Designing a minibinder against HypA

The target, hydrogenase maturation factor HypA: MHELGILMEIVKTVEKFAVENQVDKIETLVLQIGEISSVIPEYMKKVYPAAVEDTMLENAELEIEILPANGLCLDCGKEFHATVCGGICPDCGSRNMKLVSGRDFFIKEIVCT

The starting binder, 79 residues long: QPLRGRRQRFLFLLPLRPKEDDDDEDRVVPVGYYNLAYFYEDEQGRERVRAARVFIPPGASLEEAQRIIFRAFRELRAQ

The site combines a strand of the target, Phe105 to Cys112, with a helical face bearing Ile6, Lys16, Phe17, Glu20 and Asn21. Binder residues 8 to 16 run along the strand, forming backbone hydrogen bonds, while a binder helix rests against the helical face. All structures and outcomes here are model predictions, untested by experiment. Each mutant is made from the best binder so far, the incumbent, and compared with it.

1. With isoleucine in place of Leu16, computed binding stays about level. In a binder loop, this leucine packs against the target's Ile10, Phe105 and Ile107. Isoleucine is similarly hydrophobic, but the mutant cannot be placed reliably, so its contacts are unknown. The starting design remains the incumbent.

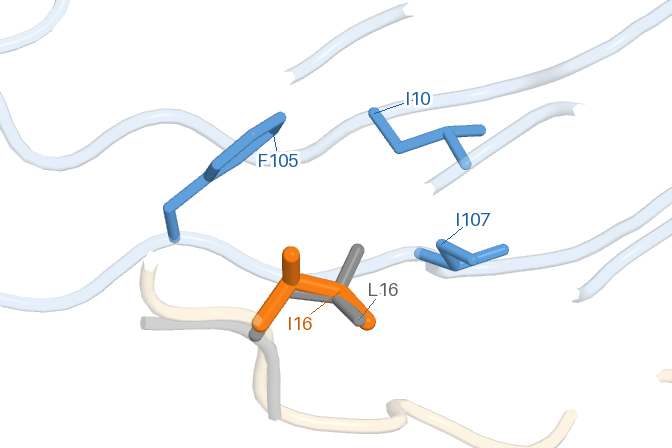
Isoleucine in place of Leu16 near target Ile10, Phe105 and Ile107, with the old side chain gray, the new one orange and target residues blue. Each close-up shows one of several predicted models, with close polar atoms joined by dashes; the discussion ignores those that don't recur across predictions.

2. Alanine in place of both Arg9 and Leu14, with tryptophan in place of Leu16, sends computed binding down. The alanines cannot reproduce Arg9's salt bridge to target Glu109 or Leu14's packing on target Ile107, and tryptophan may be too bulky. Without a dependable model of the complex, these remain possibilities.

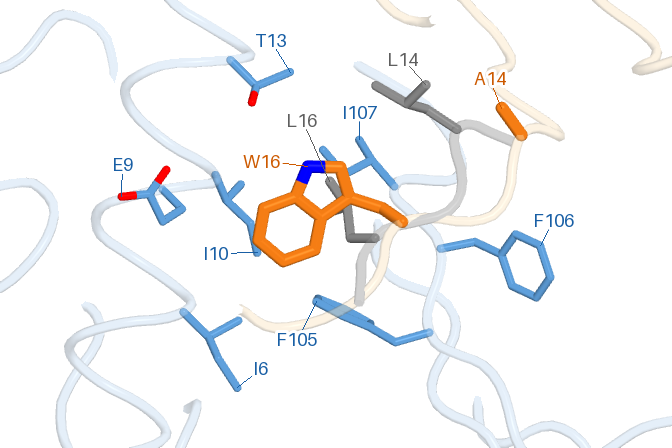
Tryptophan in place of Leu16 and alanine in place of Leu14, near target Ile10, Phe105 and Ile107.

3. Leucine in place of Phe73 makes little difference to computed binding. The original ring reaches from the binder helix to target Phe17. A smaller hydrophobic group might suffice, though the mutant's placement is uncertain. The incumbent stands.

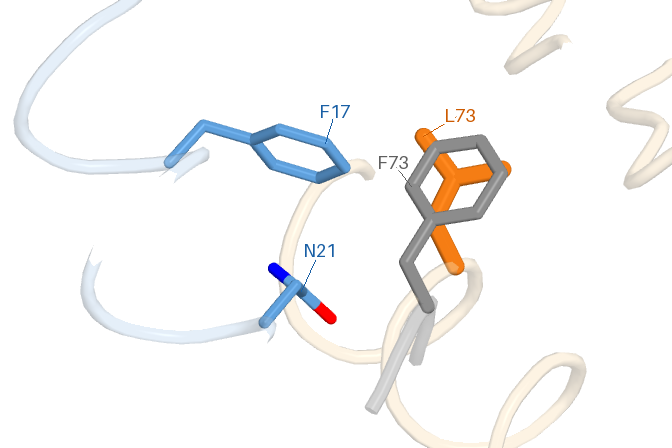
Leucine in place of Phe73, beside target Phe17 and Asn21.

4. Methionine in place of Phe12 brings a large rise in computed binding. This loop residue keeps its backbone hydrogen bond to target Lys108 and its packing on Ile107 and Ile110, and now also reaches target Phe17. A flexible chain probably fits between the target's strand and helix better than a rigid ring. Elsewhere, binder Pro30 gains contact with target Phe106. The mutant becomes the incumbent.

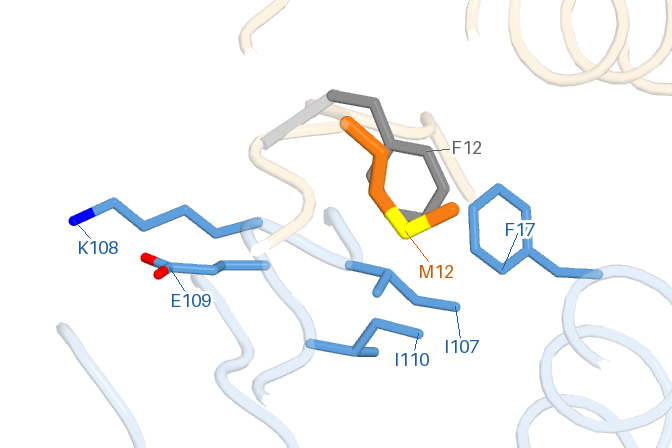
Methionine in place of Phe12, among target Phe17, Ile107 and Ile110.

5. Computed binding goes down with leucine in place of Arg6. Either side chain merely grazes target Cys112 and Thr113 from a binder loop, so local contacts do not explain the drop. Farther away, binder Pro30 loses its packing on target Phe106. Arg6 stays.

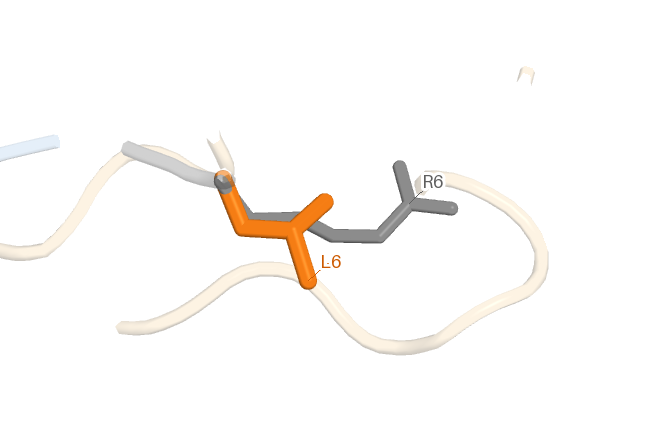
Leucine in place of Arg6, with no target residue close enough to draw.

6. Isoleucine in place of both Arg9 and Leu14, plus glutamate in place of Arg77, drives computed binding far down. Isoleucine cannot form Arg9's salt bridge with target Glu109, and it changes the shape presented to target Ile107 at position 14. Glutamate is ill suited to replace Arg77's hydrogen bond to the backbone of target Asn21. No trustworthy arrangement emerges, and the effects cannot be separated.

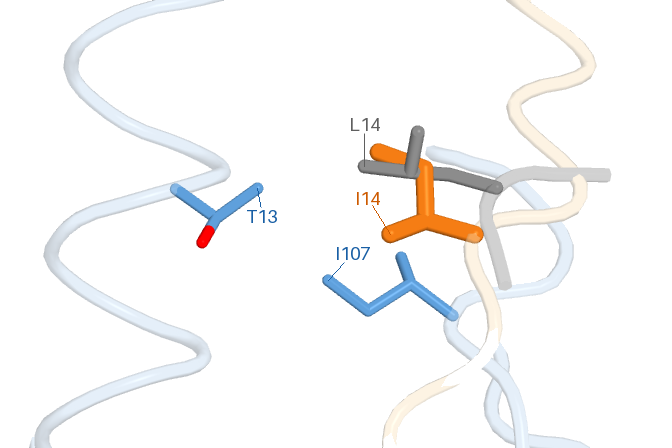
Isoleucine in place of Leu14, near target Thr13 and Ile107.

7. Glutamate in place of Gln66 raises computed binding. From the binder helix, glutamine only brushes target Thr13 and Lys16, whereas glutamate forms a salt bridge with that lysine. Adding a complementary charge at almost the same size likely explains the gain, which comes despite binder Met12 losing contact with target Ile107. This is the new incumbent.

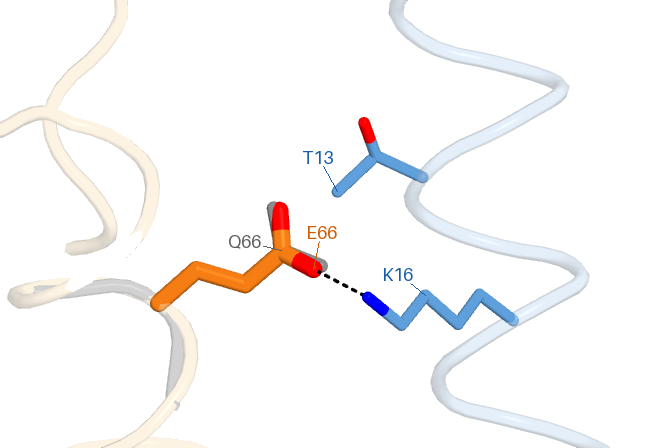
Glutamate in place of Gln66, beside target Thr13 and Lys16.

8. With tyrosine in place of Arg74, computed binding falls. In the incumbent, this helix arginine lies only loosely against target Glu20 and Asn21. Tyrosine makes a backbone hydrogen bond to Asn21, and further contacts appear elsewhere, so the contacts alone do not account for the result. Losing a positive charge near target Glu20 may matter. Arg74 is retained.

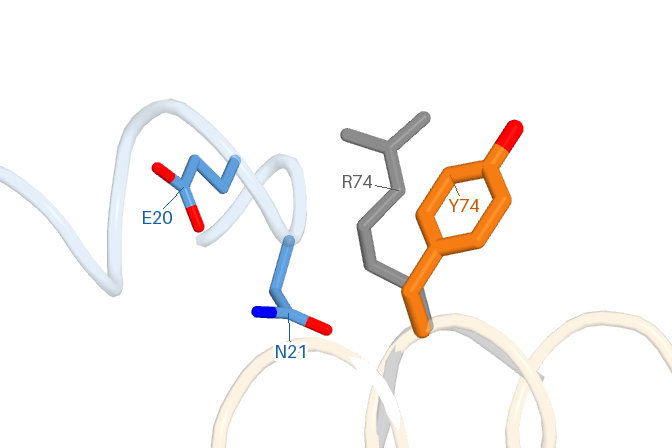
Tyrosine in place of Arg74, near target Glu20 and Asn21.

9. Isoleucine in place of Leu16, now on the current incumbent, leaves computed binding essentially unchanged. It preserves the backbone hydrogen bond to target Phe105 and packing on Phe105 and Ile107, but gives up target Ile10 and Phe106. The retained contacts appear sufficient. The mutation is not adopted here.

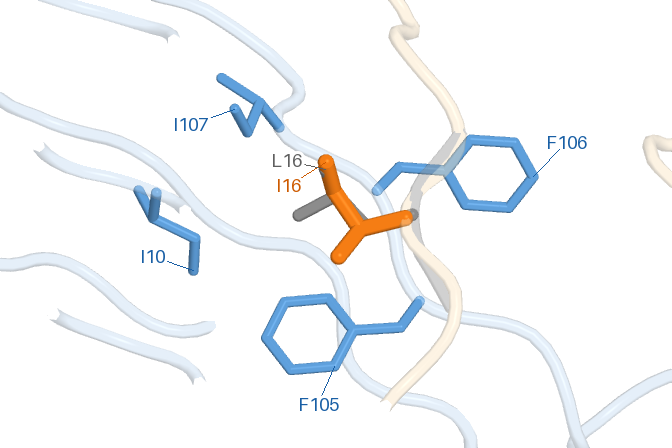
Isoleucine in place of Leu16, with target Ile10, Phe105, Phe106 and Ile107.

10. Combining leucine in place of Arg6, isoleucine in place of Leu16 and glutamate in place of Asp22 takes computed binding sharply down. Ile16 behaves as before, Leu6 hardly meets the target, and loop position 22 has no stable contact with either side chain. Amid some gains elsewhere, binder Phe10 stops packing on target Ile110, and binder Arg77 on target Asn21. Leu6 is a suspect, given mutant 5, but may not explain so large a drop.

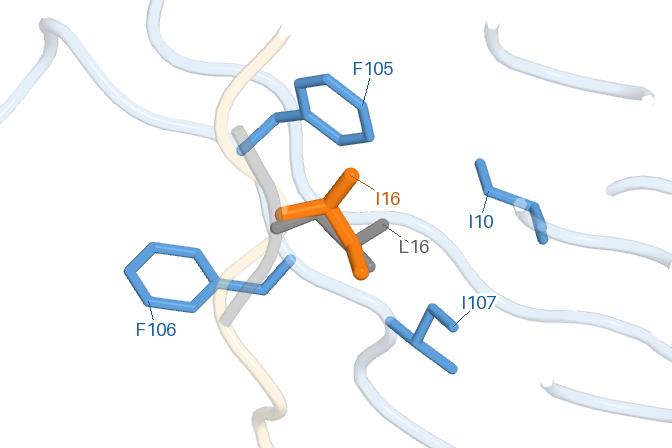
Isoleucine in place of Leu16 in this triple mutant, near target Phe105 and Ile107.

11. Methionine in place of Gln8, isoleucine in place of Leu16 and arginine in place of Val49 together lift computed binding. On the binder's pairing strand, Met8 keeps the backbone hydrogen bond to target Cys112 and adds hydrophobic packing on target Val23. Ile16 repeats its earlier contacts, while position 49, on another strand, has no lasting target contact before or after. Binder Phe10 also gains target Asn21. Met8 is a plausible contributor, but is not tested alone. All three mutations enter the incumbent.

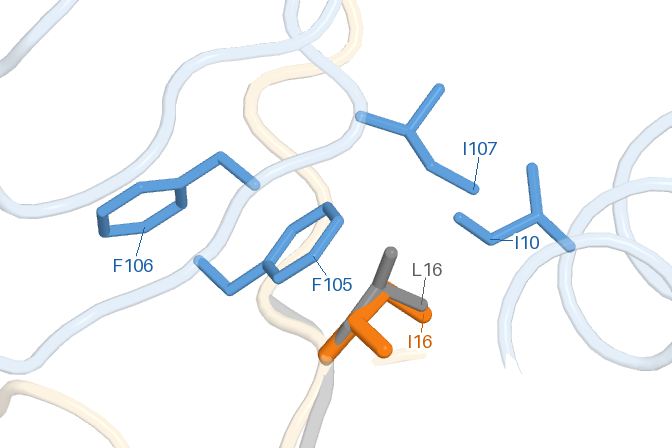
Isoleucine in place of Leu16, shown against target Ile10, Phe105, Phe106 and Ile107.

12. Methionine in place of Phe10 causes a steep fall in computed binding. From the pairing strand, the ring spans target Phe17, Asn21, Val23, Ile110 and Cys112. Methionine keeps the backbone hydrogen bond to Ile110 but packs only on Phe17 and Cys112. This pocket seems to need a broad, flat side chain, so the swap that helps at position 12 does not transfer. Phe10 stays.

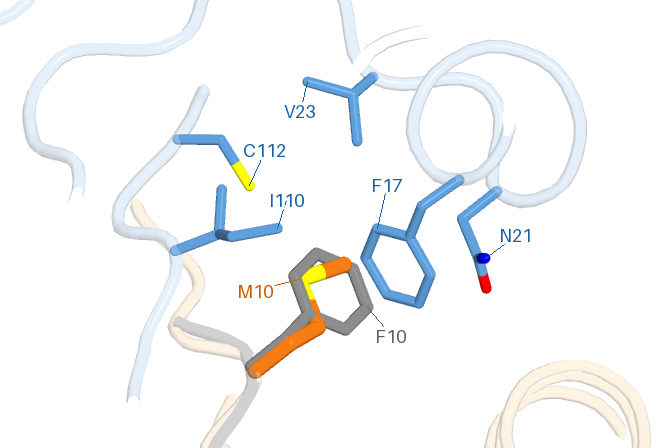
Methionine in place of Phe10, among target Phe17, Asn21, Val23, Ile110 and Cys112.

13. Computed binding declines with leucine in place of Tyr38. Neither residue holds a steady target contact from this binder strand. Yet binder Phe10 loses target Asn21 and Ile110, and binder Asp21 loses its hydrogen bond to target Ser38, although peripheral contacts appear. Tyr38, which is kept, may support the fold that positions these residues.

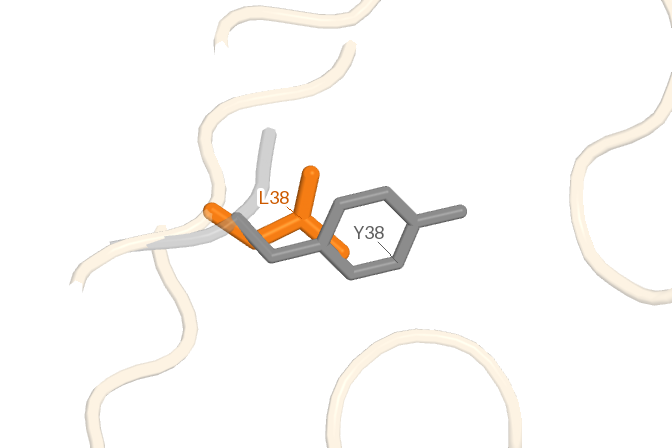
Leucine in place of Tyr38, with no target residue near enough to show.

14. With glutamate in place of Phe10, glycine in place of Pro15 and isoleucine in place of Phe70, computed binding goes far down. The originals pack on the target: Phe10 in its pocket, Pro15 on Phe106, and Phe70 on Lys16 and Phe17. The mutant has no reliable placement. A charge in Phe10's largely hydrophobic pocket is probably costly, but a looser loop and a smaller helix side chain could also contribute.

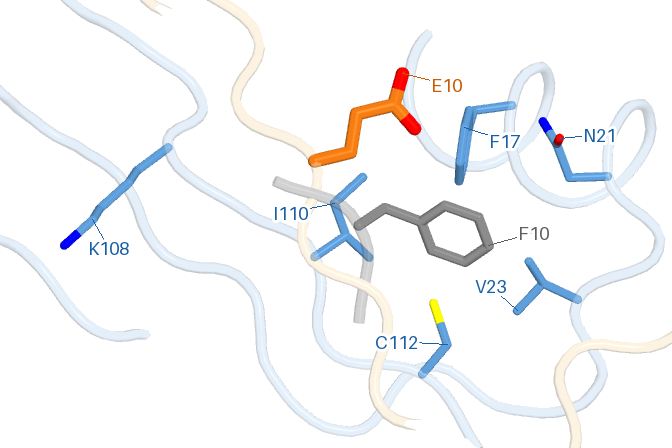
Glutamate in place of Phe10, near target Phe17, Val23 and Ile110.

15. Leucine in place of Arg6, glutamate in place of Asp22 and proline in place of Val31 lower computed binding. None of these loop positions engages the target firmly, before or after. The effect may be indirect, since binder Phe10 loses its packing on target Ile110 and binder Asp21 its bond to target Ser38. The decline fits the earlier Leu6 mutants without isolating a cause.

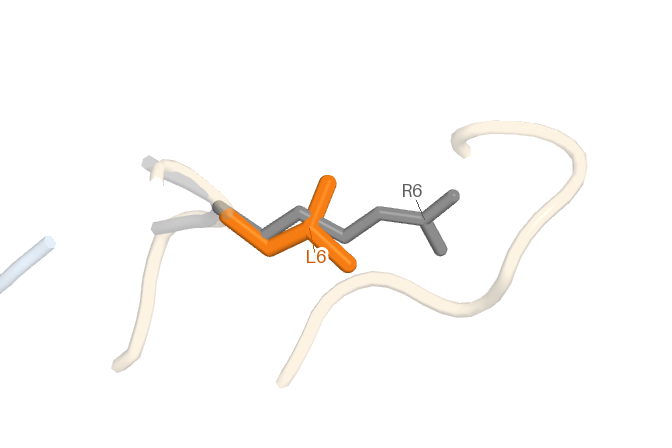
Leucine in place of Arg6 in this triple mutant, with no target residue within drawing range.

16. Computed binding drops heavily with histidine in place of Leu13, isoleucine in place of Leu14 and tyrosine in place of Phe73. The leucines hydrogen-bond through their backbones to the target strand and pack on its Lys108 and Ile107, respectively, while Phe73 meets target Phe17. Added polarity or branching near the backbone could disturb this fit, but the mutant's position is too uncertain to tell. The incumbent holds.

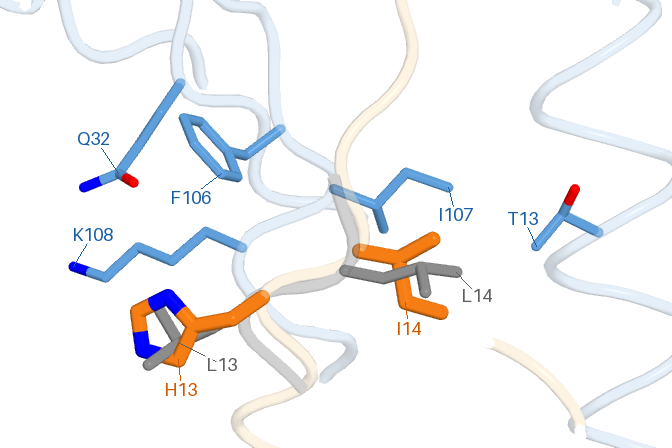
Histidine in place of Leu13 and isoleucine in place of Leu14, near target Phe106, Ile107 and Lys108.

17. Asparagine in place of Arg27 hardly moves computed binding. The loop arginine only skims target Arg103, and asparagine makes no persistent contact, so little appears to be at stake. The mutation is not carried forward.

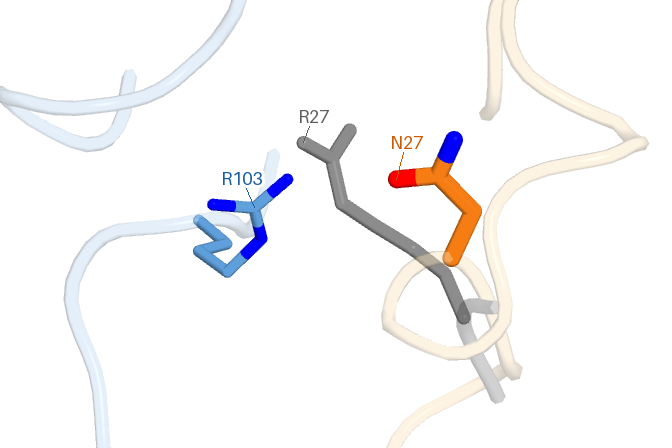
Asparagine in place of Arg27, near target Arg103.

18. With glutamate in place of Asp22 alone, computed binding holds steady. The charge is conserved and neither side chain settles on the target, though binder Pro18 gains contact with target His2. This suggests that the other mutations, or their combination with this one, account for the declines in mutants 10 and 15. The incumbent is unchanged.

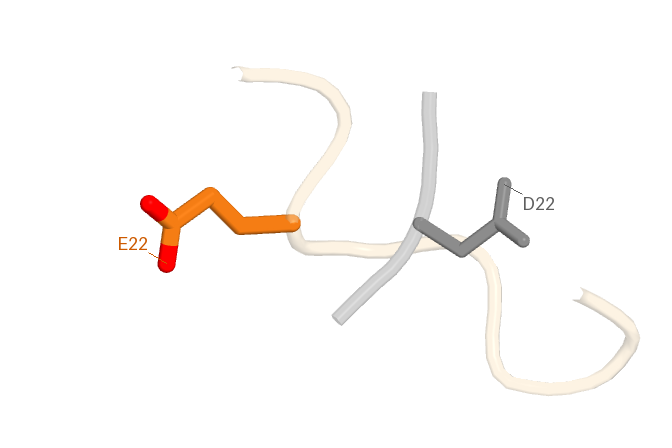
Glutamate in place of Asp22, with no target residue close enough to appear.

The best design overall is mutant 11: QPLRGRRMRFLMLLPIRPKEDDDDEDRVVPVGYYNLAYFYEDEQGRERRRAARVFIPPGASLEEAERIIFRAFRELRAQ

It differs from the start by Met8, Met12, Ile16, Arg49 and Glu66. Its computed binding is far higher, and its interface is predicted with confidence.

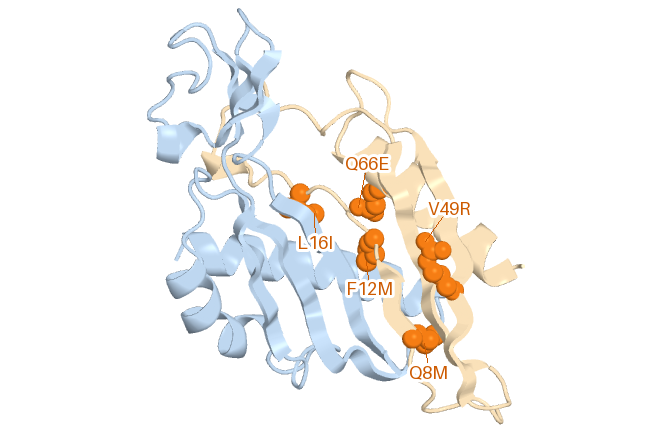
The final complex, with the target pale blue, the binder pale orange and side chains that differ from the start as orange spheres.

For this target, the predictions favor a binder that pairs its backbone with the strand from Phe105 to Cys112 and fills the adjoining hydrophobic surface. Binder position 10 is best served by phenylalanine, and position 12 by flexible methionine, both reaching target Phe17 and Ile110. Position 16 accepts leucine or isoleucine, while methionine at 8 may help by covering target Val23. The best design also keeps Leu13, Leu14, Pro15, Phe70 and Phe73 packed on the target, and Arg77 bonded to the backbone of target Asn21.

Around this core, the models favor complementary charges: binder Glu66 opposite target Lys16, Arg74 opposite target Glu20 and, on less direct evidence, Arg9 opposite target Glu109. They argue against giving up the ring at position 10, against tyrosine at 74, and against leucine at 6 or 38, two positions where a mutation lowers computed binding despite little or no direct contact with the target.